Designing a small binder for a pyridoxamine 5'-phosphate oxidase family protein

The target, a pyridoxamine 5'-phosphate oxidase family protein from Bacteroidota: MIGELNEEEIEQMLHSQVVGRIGCYAEGRVYVVPITYAYDGQYVYGYTLEGQKIAMMRQNPTICFEIDQFENMFNWKSVIMQGIFEELSGEDQSQAASVMKNRVMPFLQEEHQQVIYRINLVSKSGRFEKK

The starting design, a 75-residue minibinder: MTLEEVKEELSEFFELKEANPASMQDYSIMARVVYLVLDYEELKEQLGLDGEITDFDKNVIKPLKKAVGDYFYTH

Predicted structure:
């Protein structure tokens, strides 16, 4: 059976997954990379070091965010989202750290320039196959 | 999965990392390691073991966490 995920199923996927993908675009370049994330019901929070995706998202904060749960060719779920990138500072970083505590924080490295960000999800579309 | 089943699978990924370091650049491997590490830490908490740093934590978990961070946070 192939179909569309409803809002509740999309929310369940956002809460359950930890790995996703960001697509970003700036100055004629498209860049797609995997990320780890945590979702609080409103925002997707992430952590990264300075690099290509952050440089591009600072120039153009419109991004695509995708998550999936793949078992095999006949059993999978996928959610594709449009979002707006926001780099966090000050007290907003403390809020993000709280959300990421059990999802992203276990993998953090303290030695480098670190960027904490969130994504404001503008739209979501989910699909599945179950056999 | 039980704590011991999760530890066994994590040990296999650690051995893979040591035998073939390039494997730590594979999305499917690194994604699986993320979920296994999180399961491991959740199971330790549920069993009341989260306050103890074991040899497994130092020798298997720590290197795998570093590999995860290197893969996901440097792009």
């Amino acid at each position: 059976m192939i179909g569309e995920l409803n809002e509740e199923e999309i929310e369940q996927m956002l809460h359950s997954q930890v790995v996703g993908r960001i697509g970003c675009y700036a100055e004629g370049r498209v860049y797609v990379v995997p990320i780890t994330y945590a979702y609080d019901g409103q925002y997707v929070y992430g952590y990264t070091l300075e690099g290509q995706k952050i440089a591009m998202m600072r120039q153009n904060p419109t991004i695509c965010f995708e998550i999936d749960q793949f078992e095999n060719m006949f059993n999978w779920k996928s959610v594709i989202m449009q979002g707006i990138f926001e780099e966090l500072s000050g007290e907003d970083q403390s809020q993000a750290a709280s959300v990421m505590k059990n999802r992203v924080m276990p993998f953090l490295q303290e030695e480098h320039q670190q960027v904490i960000y969130r994504i404001n999800l503008v739209s979501k579309s989910g699909r599945f196959e179950k056999k | 999965m039980t704590l011991e089943e999760v530890k066994e699978e994590l040990s296999e990924f650690f051995e893979l990392k040591e035998a073939n370091p390039a494997s730590m650049q594979d999305y499917s491997i690194m994604a699986r390691v993320v979920y296994l590490v999180l399961d491991y830490e959740e199971l330790k908490e549920q069993l009341g073991l989260d306050g103890e740093i074991t040899d497994f934590d130092k020798n298997v978990i720590k290197p795998l966490k570093k590999a995860v961070g290197d893969y996901f946070y440097t792009h």

The target's site combines strand residues, including Val19, Arg21, Pro34 and Tyr47 to Leu49, with a helix and loop running from Asn102 to Gln109. The binder meets it with its third and fourth helices and its tail. All structures and binding outcomes here are computed predictions, and none is measured. Each variant is compared with the parent, the best design so far.

The binder's Leu38 rests on the target's Val18, Arg103, Pro106 and Phe107, and its Phe72 on Val19 and Pro34 to Thr36. Is L38A with F72S predicted to be better, worse or a tie? Far worse. The model finds no reliable placement for the binder. Removing two large nonpolar side chains probably costs too much buried surface, though their shares cannot be separated.

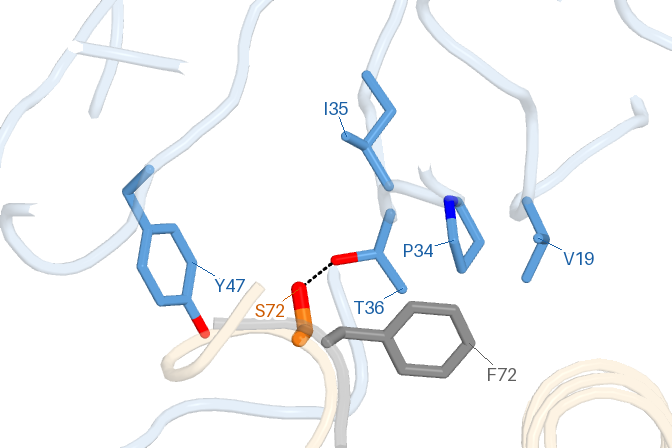
F72S near Val19, Pro34, Ile35 and Thr36, with the old side chain gray, the new one orange and target residues blue. Here and below, any dashes link polar atoms that lie close in one sampled model; the text follows the consensus of the predictions, so the two can differ.

The binder's Val37 touches the target's Phe107, while its Glu41 grazes Pro106. Do V37A and E41L together help or hurt predicted binding? They help, and both carry forward. Ala37 still reaches Phe107 and Leu41 settles on Pro106. Elsewhere, the binder's His75 gains contact with Val33, and its Tyr27 loses a hydrogen bond to Arg21. Leucine plausibly suits the proline ring better than a charged group does, but neither substitution is tested alone.

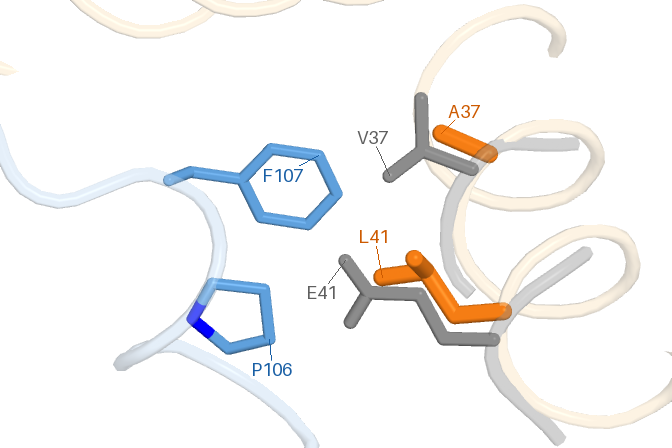
V37A and E41L beside the target's Pro106 and Phe107.

The binder's Ala37 now lies against the target's Phe107, and its Tyr71 against Pro34. What is the expected consequence of A37D with Y71M? A large decline. Asp37 makes no lasting contact, Met71 only brushes Pro34, and the binder's Leu38 and Val68 come away from Phe107. A charge beside that nonpolar ring may be to blame, as may the loss of the tyrosine.

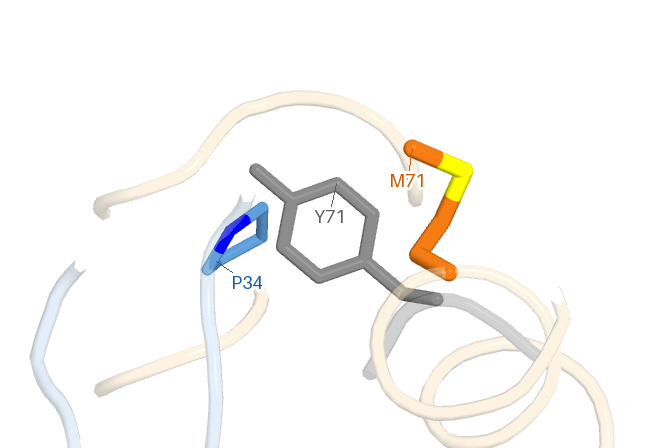
Y71M beside the target's Pro34.

The binder's Tyr27 covers the target's Gly20, Arg21 and Pro34, and hydrogen-bonds to the Gly20 backbone. Does Y27R come out better, worse or tied in the prediction? Worse. Arg27 forms a salt bridge with the target's Asp68, but brings its positive charge close to Arg21. The bridge apparently cannot repay the lost ring and hydrogen bond.

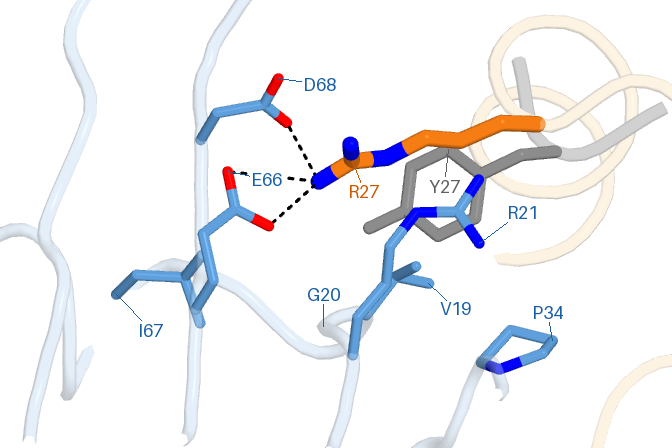
Y27R among the target's Gly20, Arg21, Pro34 and Asp68.

The parent keeps Tyr27 on that patch, and its Lys65 lies on the target's Phe107. Does pairing Y27I with K65R help or hurt in the model? It hurts badly. Ile27 touches Arg21 and Pro34 but cannot hydrogen-bond through its side chain. Arg65 touches Pro106 and Phe107 and bonds to the Pro106 backbone, while several contacts elsewhere slip. Losing the tyrosine is a plausible cause, although Arg65 may contribute.

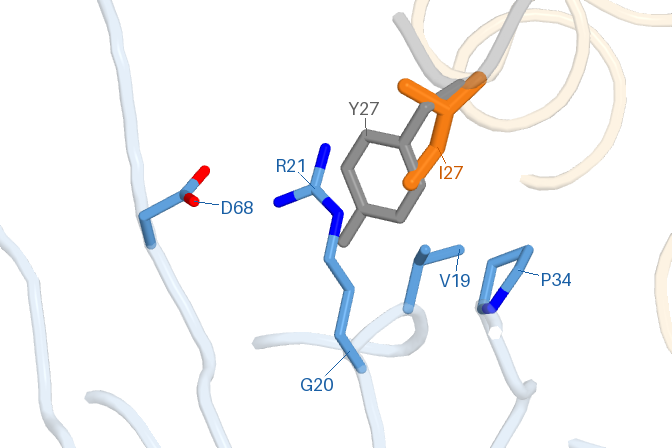
Y27I near the target's Gly20, Arg21 and Pro34.

What is the predicted effect of K65Y alone, which replaces the binder's lysine on the target's Phe107? A steep decline. No convincing bound arrangement emerges, so there are no contacts to explain it. Perhaps a rigid ring cannot fit where a flexible chain does.

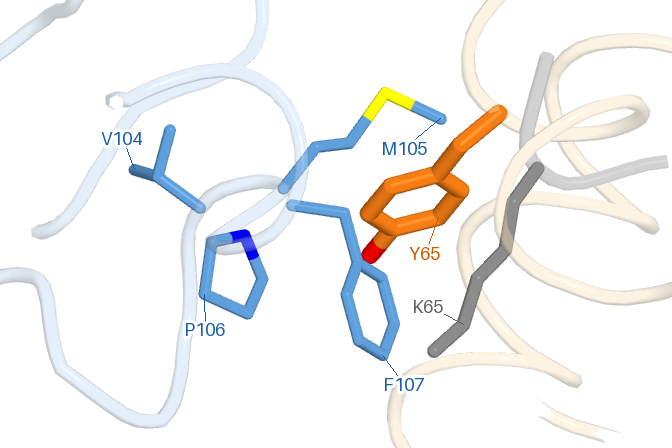
K65Y near the target's Pro106 and Phe107.

The binder's Tyr35 lies along the target's Gln17, Val18 and Val19, hydrogen-bonding to Gln17 and the Val18 backbone. Is Y35K modelled as better, worse or a tie? Better, and it becomes the parent. Lys35 touches only Val18, but the binder's Tyr27 gains a hydrogen bond to the Val19 backbone and its Leu38 gains contact with Pro106. Removing the ring may let these neighbors seat better, though the contacts do not fully explain the gain.

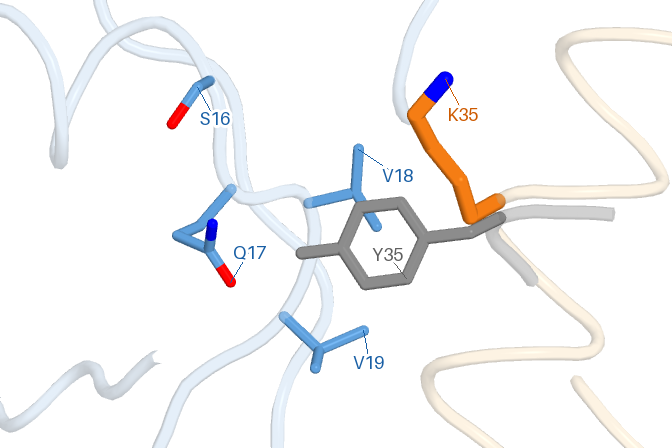
Y35K beside the target's Gln17, Val18 and Val19.

The binder's Gly69 has no stable contact. Its Tyr73 touches the target's Thr36, Tyr47, Thr48 and Phe107, with a hydrogen bond to Thr36. Are G69F and Y73F together expected to help or hurt? They help, and both are kept. Phe69 reaches Leu49, Leu108 and Gln109. Phe73 gives up the Thr36 bond and nestles among Tyr47, Val104, Phe107 and Leu108, keeping its backbone bonds to Thr48 and Leu49. The binder's Lys66 also meets Gln109, while Tyr27 loses its Val19 bond. Extra nonpolar burial is the likely benefit, and the credit belongs to the pair.

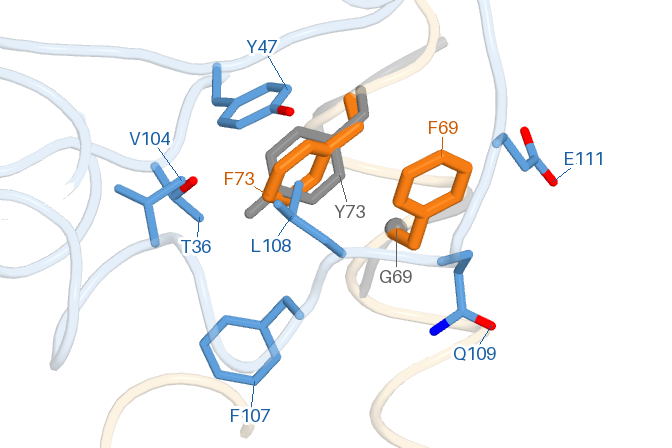
G69F and Y73F with the target's Thr36, Tyr47, Val104, Phe107, Leu108 and Gln109.

The binder's Tyr27 spans the target's Val19 to Arg21 and Pro34, and its Phe69 sits on Leu49, Leu108 and Gln109. What do Y27L and F69W do to predicted binding? They cause a large decline. Trp69 retains those partners and adds Glu110, but Leu27 keeps only Val19 and Arg21. The missing tyrosine may again matter, though the bulkier tryptophan cannot be cleared.

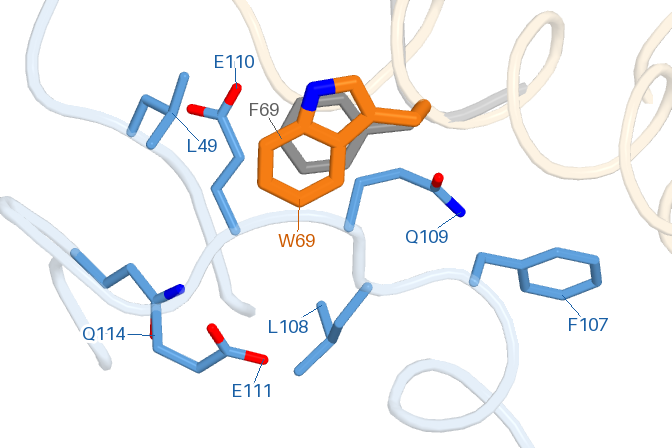
F69W near the target's Leu49, Leu108, Gln109 and Glu110.

The parent's Tyr27 bonds to the target's Gly20 backbone, and its Lys65 now bonds to the Pro106 backbone while touching Phe107. Is Y27E with K65R predicted to be better, worse or tied? Far worse. Arg65 reproduces the lysine's contacts, whereas Glu27 trades all of the tyrosine's for a salt bridge with Arg21. That suggests charge pairing is a poor replacement for the ring, although K65R is never tested alone.

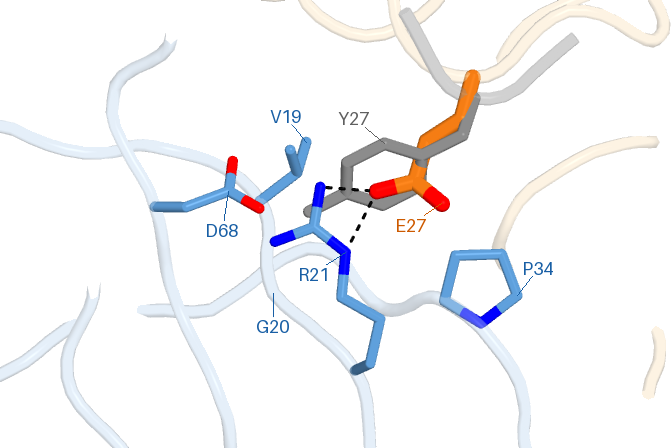
Y27E near the target's Gly20, Arg21 and Pro34.

The binder's terminal His75 touches the target's Val33 and makes backbone hydrogen bonds with Tyr31, Gln52 and Lys53. Does H75Q help or hurt the prediction? Neither, so the parent stays. Gln75 keeps all but the Gln52 bond. This position seems to work mainly through its backbone, which glutamine supplies too.

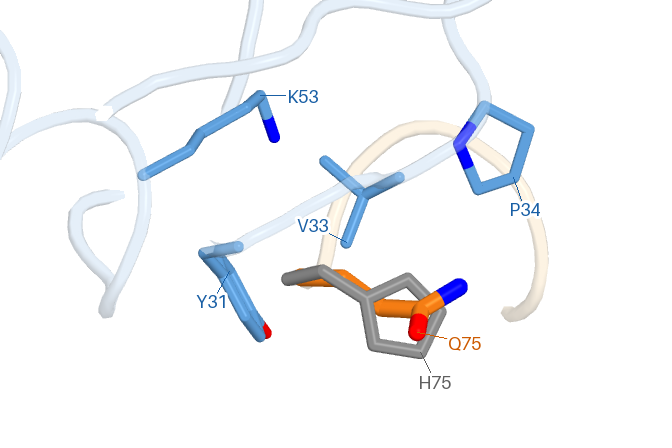
H75Q beside the target's Tyr31, Val33 and Lys53.

The binder's Phe73 sits among the target's Tyr47, Val104, Phe107 and Leu108. What is the computed consequence of F73T? A sharp decline. Thr73 preserves the backbone bonds to Thr48 and Leu49, but its side chain rests only on Thr48. Threonine is probably too small and polar to fill this pocket.

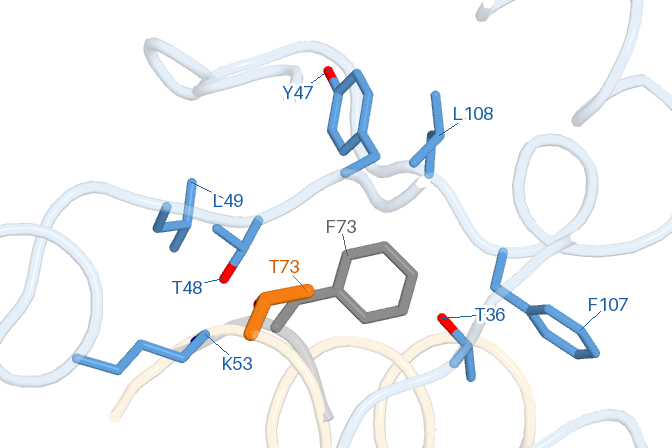
F73T with the target's Tyr47, Thr48, Leu49, Phe107 and Leu108.

The binder's Lys66 leans on the target's Gln109, and its Thr74 skims Thr48 and Leu49. Is K66T with T74Y expected to be better, worse or a tie? Worse. Tyr74 gains a hold on Leu49, but Thr66 hardly reaches Gln109. The shorter side chain may cost more than the ring adds, though either substitution could be responsible.

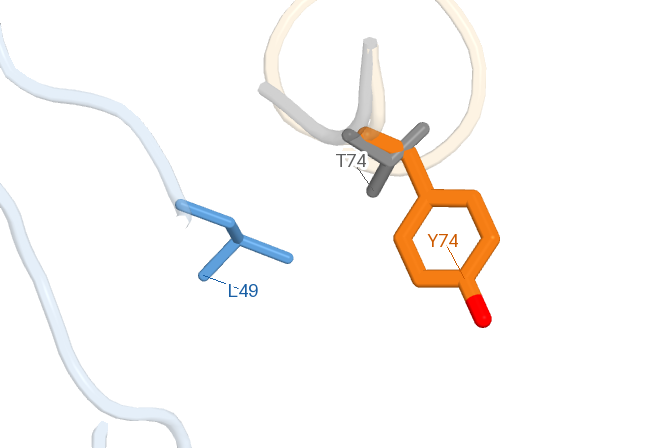
T74Y beside the target's Leu49.

The binder's Leu38 bridges the target's Val18, Arg103, Pro106 and Phe107. Does L38S help or hurt modelled binding? It hurts. Ser38 exchanges that packing for a hydrogen bond to the Asn102 backbone, and the binder's Glu45 gains a salt bridge with the target's Lys101. These polar gains apparently fall short of leucine's nonpolar fit.

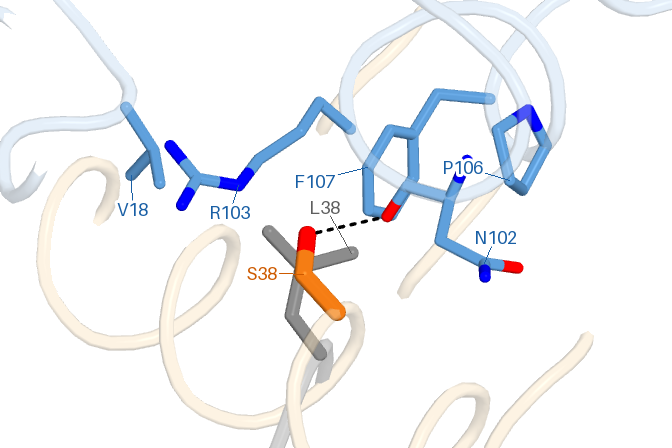
L38S among the target's Val18, Asn102, Arg103, Pro106 and Phe107.

What is the predicted effect of Y27G, which removes the binder's ring from the target's Val19, Gly20, Arg21 and Pro34? A decline. Gly27 holds no consistent contact. With no second substitution involved, this supports the inference that the tyrosine itself is useful, although glycine may also loosen the helix.

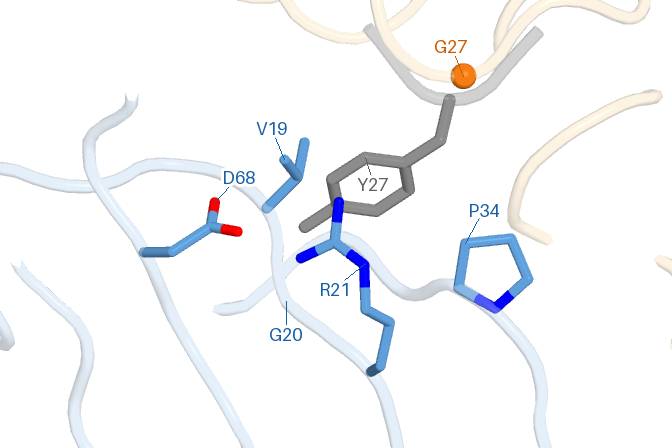
Y27G near the target's Val19, Gly20, Arg21 and Pro34.

The binder's Leu41 rests on the target's Pro106. Is L41Y better, worse or tied in the model? About tied, so leucine stays. Tyr41 also rests on Pro106, and the binder's Phe73 picks up Thr36. Either side chain seems able to cover the proline.

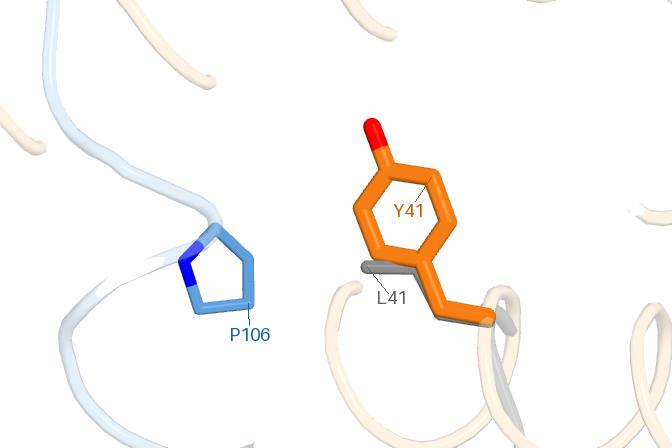
L41Y beside the target's Pro106.

The best design carries Y35K, V37A, E41L, G69F and Y73F. It is predicted to bind far better than the starting design, and the model is confident in its interface.

Its sequence: MTLEEVKEELSEFFELKEANPASMQDYSIMARVVKLALDYLELKEQLGLDGEITDFDKNVIKPLKKAVFDYFFTH

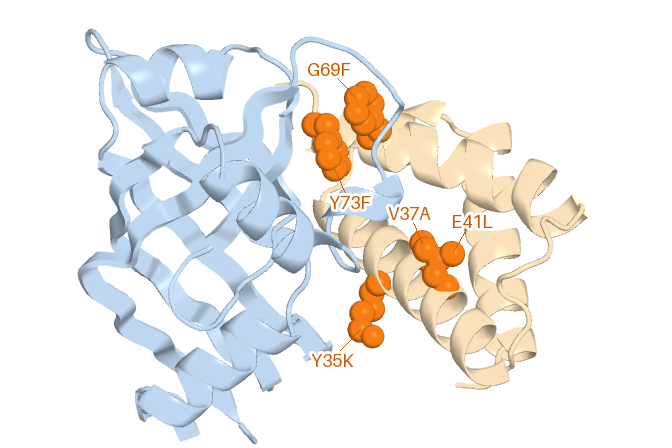
The final complex, with the target pale blue, the binder pale orange and side chains that differ from the start as orange spheres.

The predictions favor broad nonpolar coverage of the target's Pro106 and Phe107. The binder provides it with Val34, Ala37, Leu38, Val68 and leucine or tyrosine at 41, with Lys65 alongside. They also favor an aromatic ring at binder position 73, in the pocket formed by Tyr47, Val104, Phe107 and Leu108, with the best result when Phe73 is paired with Phe69 over Leu49 and Leu108.

On the target's strands, the predictions favor Tyr27 of the binder, which combines a ring with a hydrogen bond to the Gly20 backbone. The binder's Tyr71 and Phe72 cover Pro34, though each is changed only as part of a pair. Lysine does better than tyrosine at 35, and the tail attaches largely through backbone bonds, accepting histidine or glutamine at 75.

The models argue against small polar residues at binder positions 38 and 73, tyrosine at 65 and, less certainly, aspartate at 37. Every variant that replaces Tyr27 is predicted to bind less well, even those that gain a salt bridge.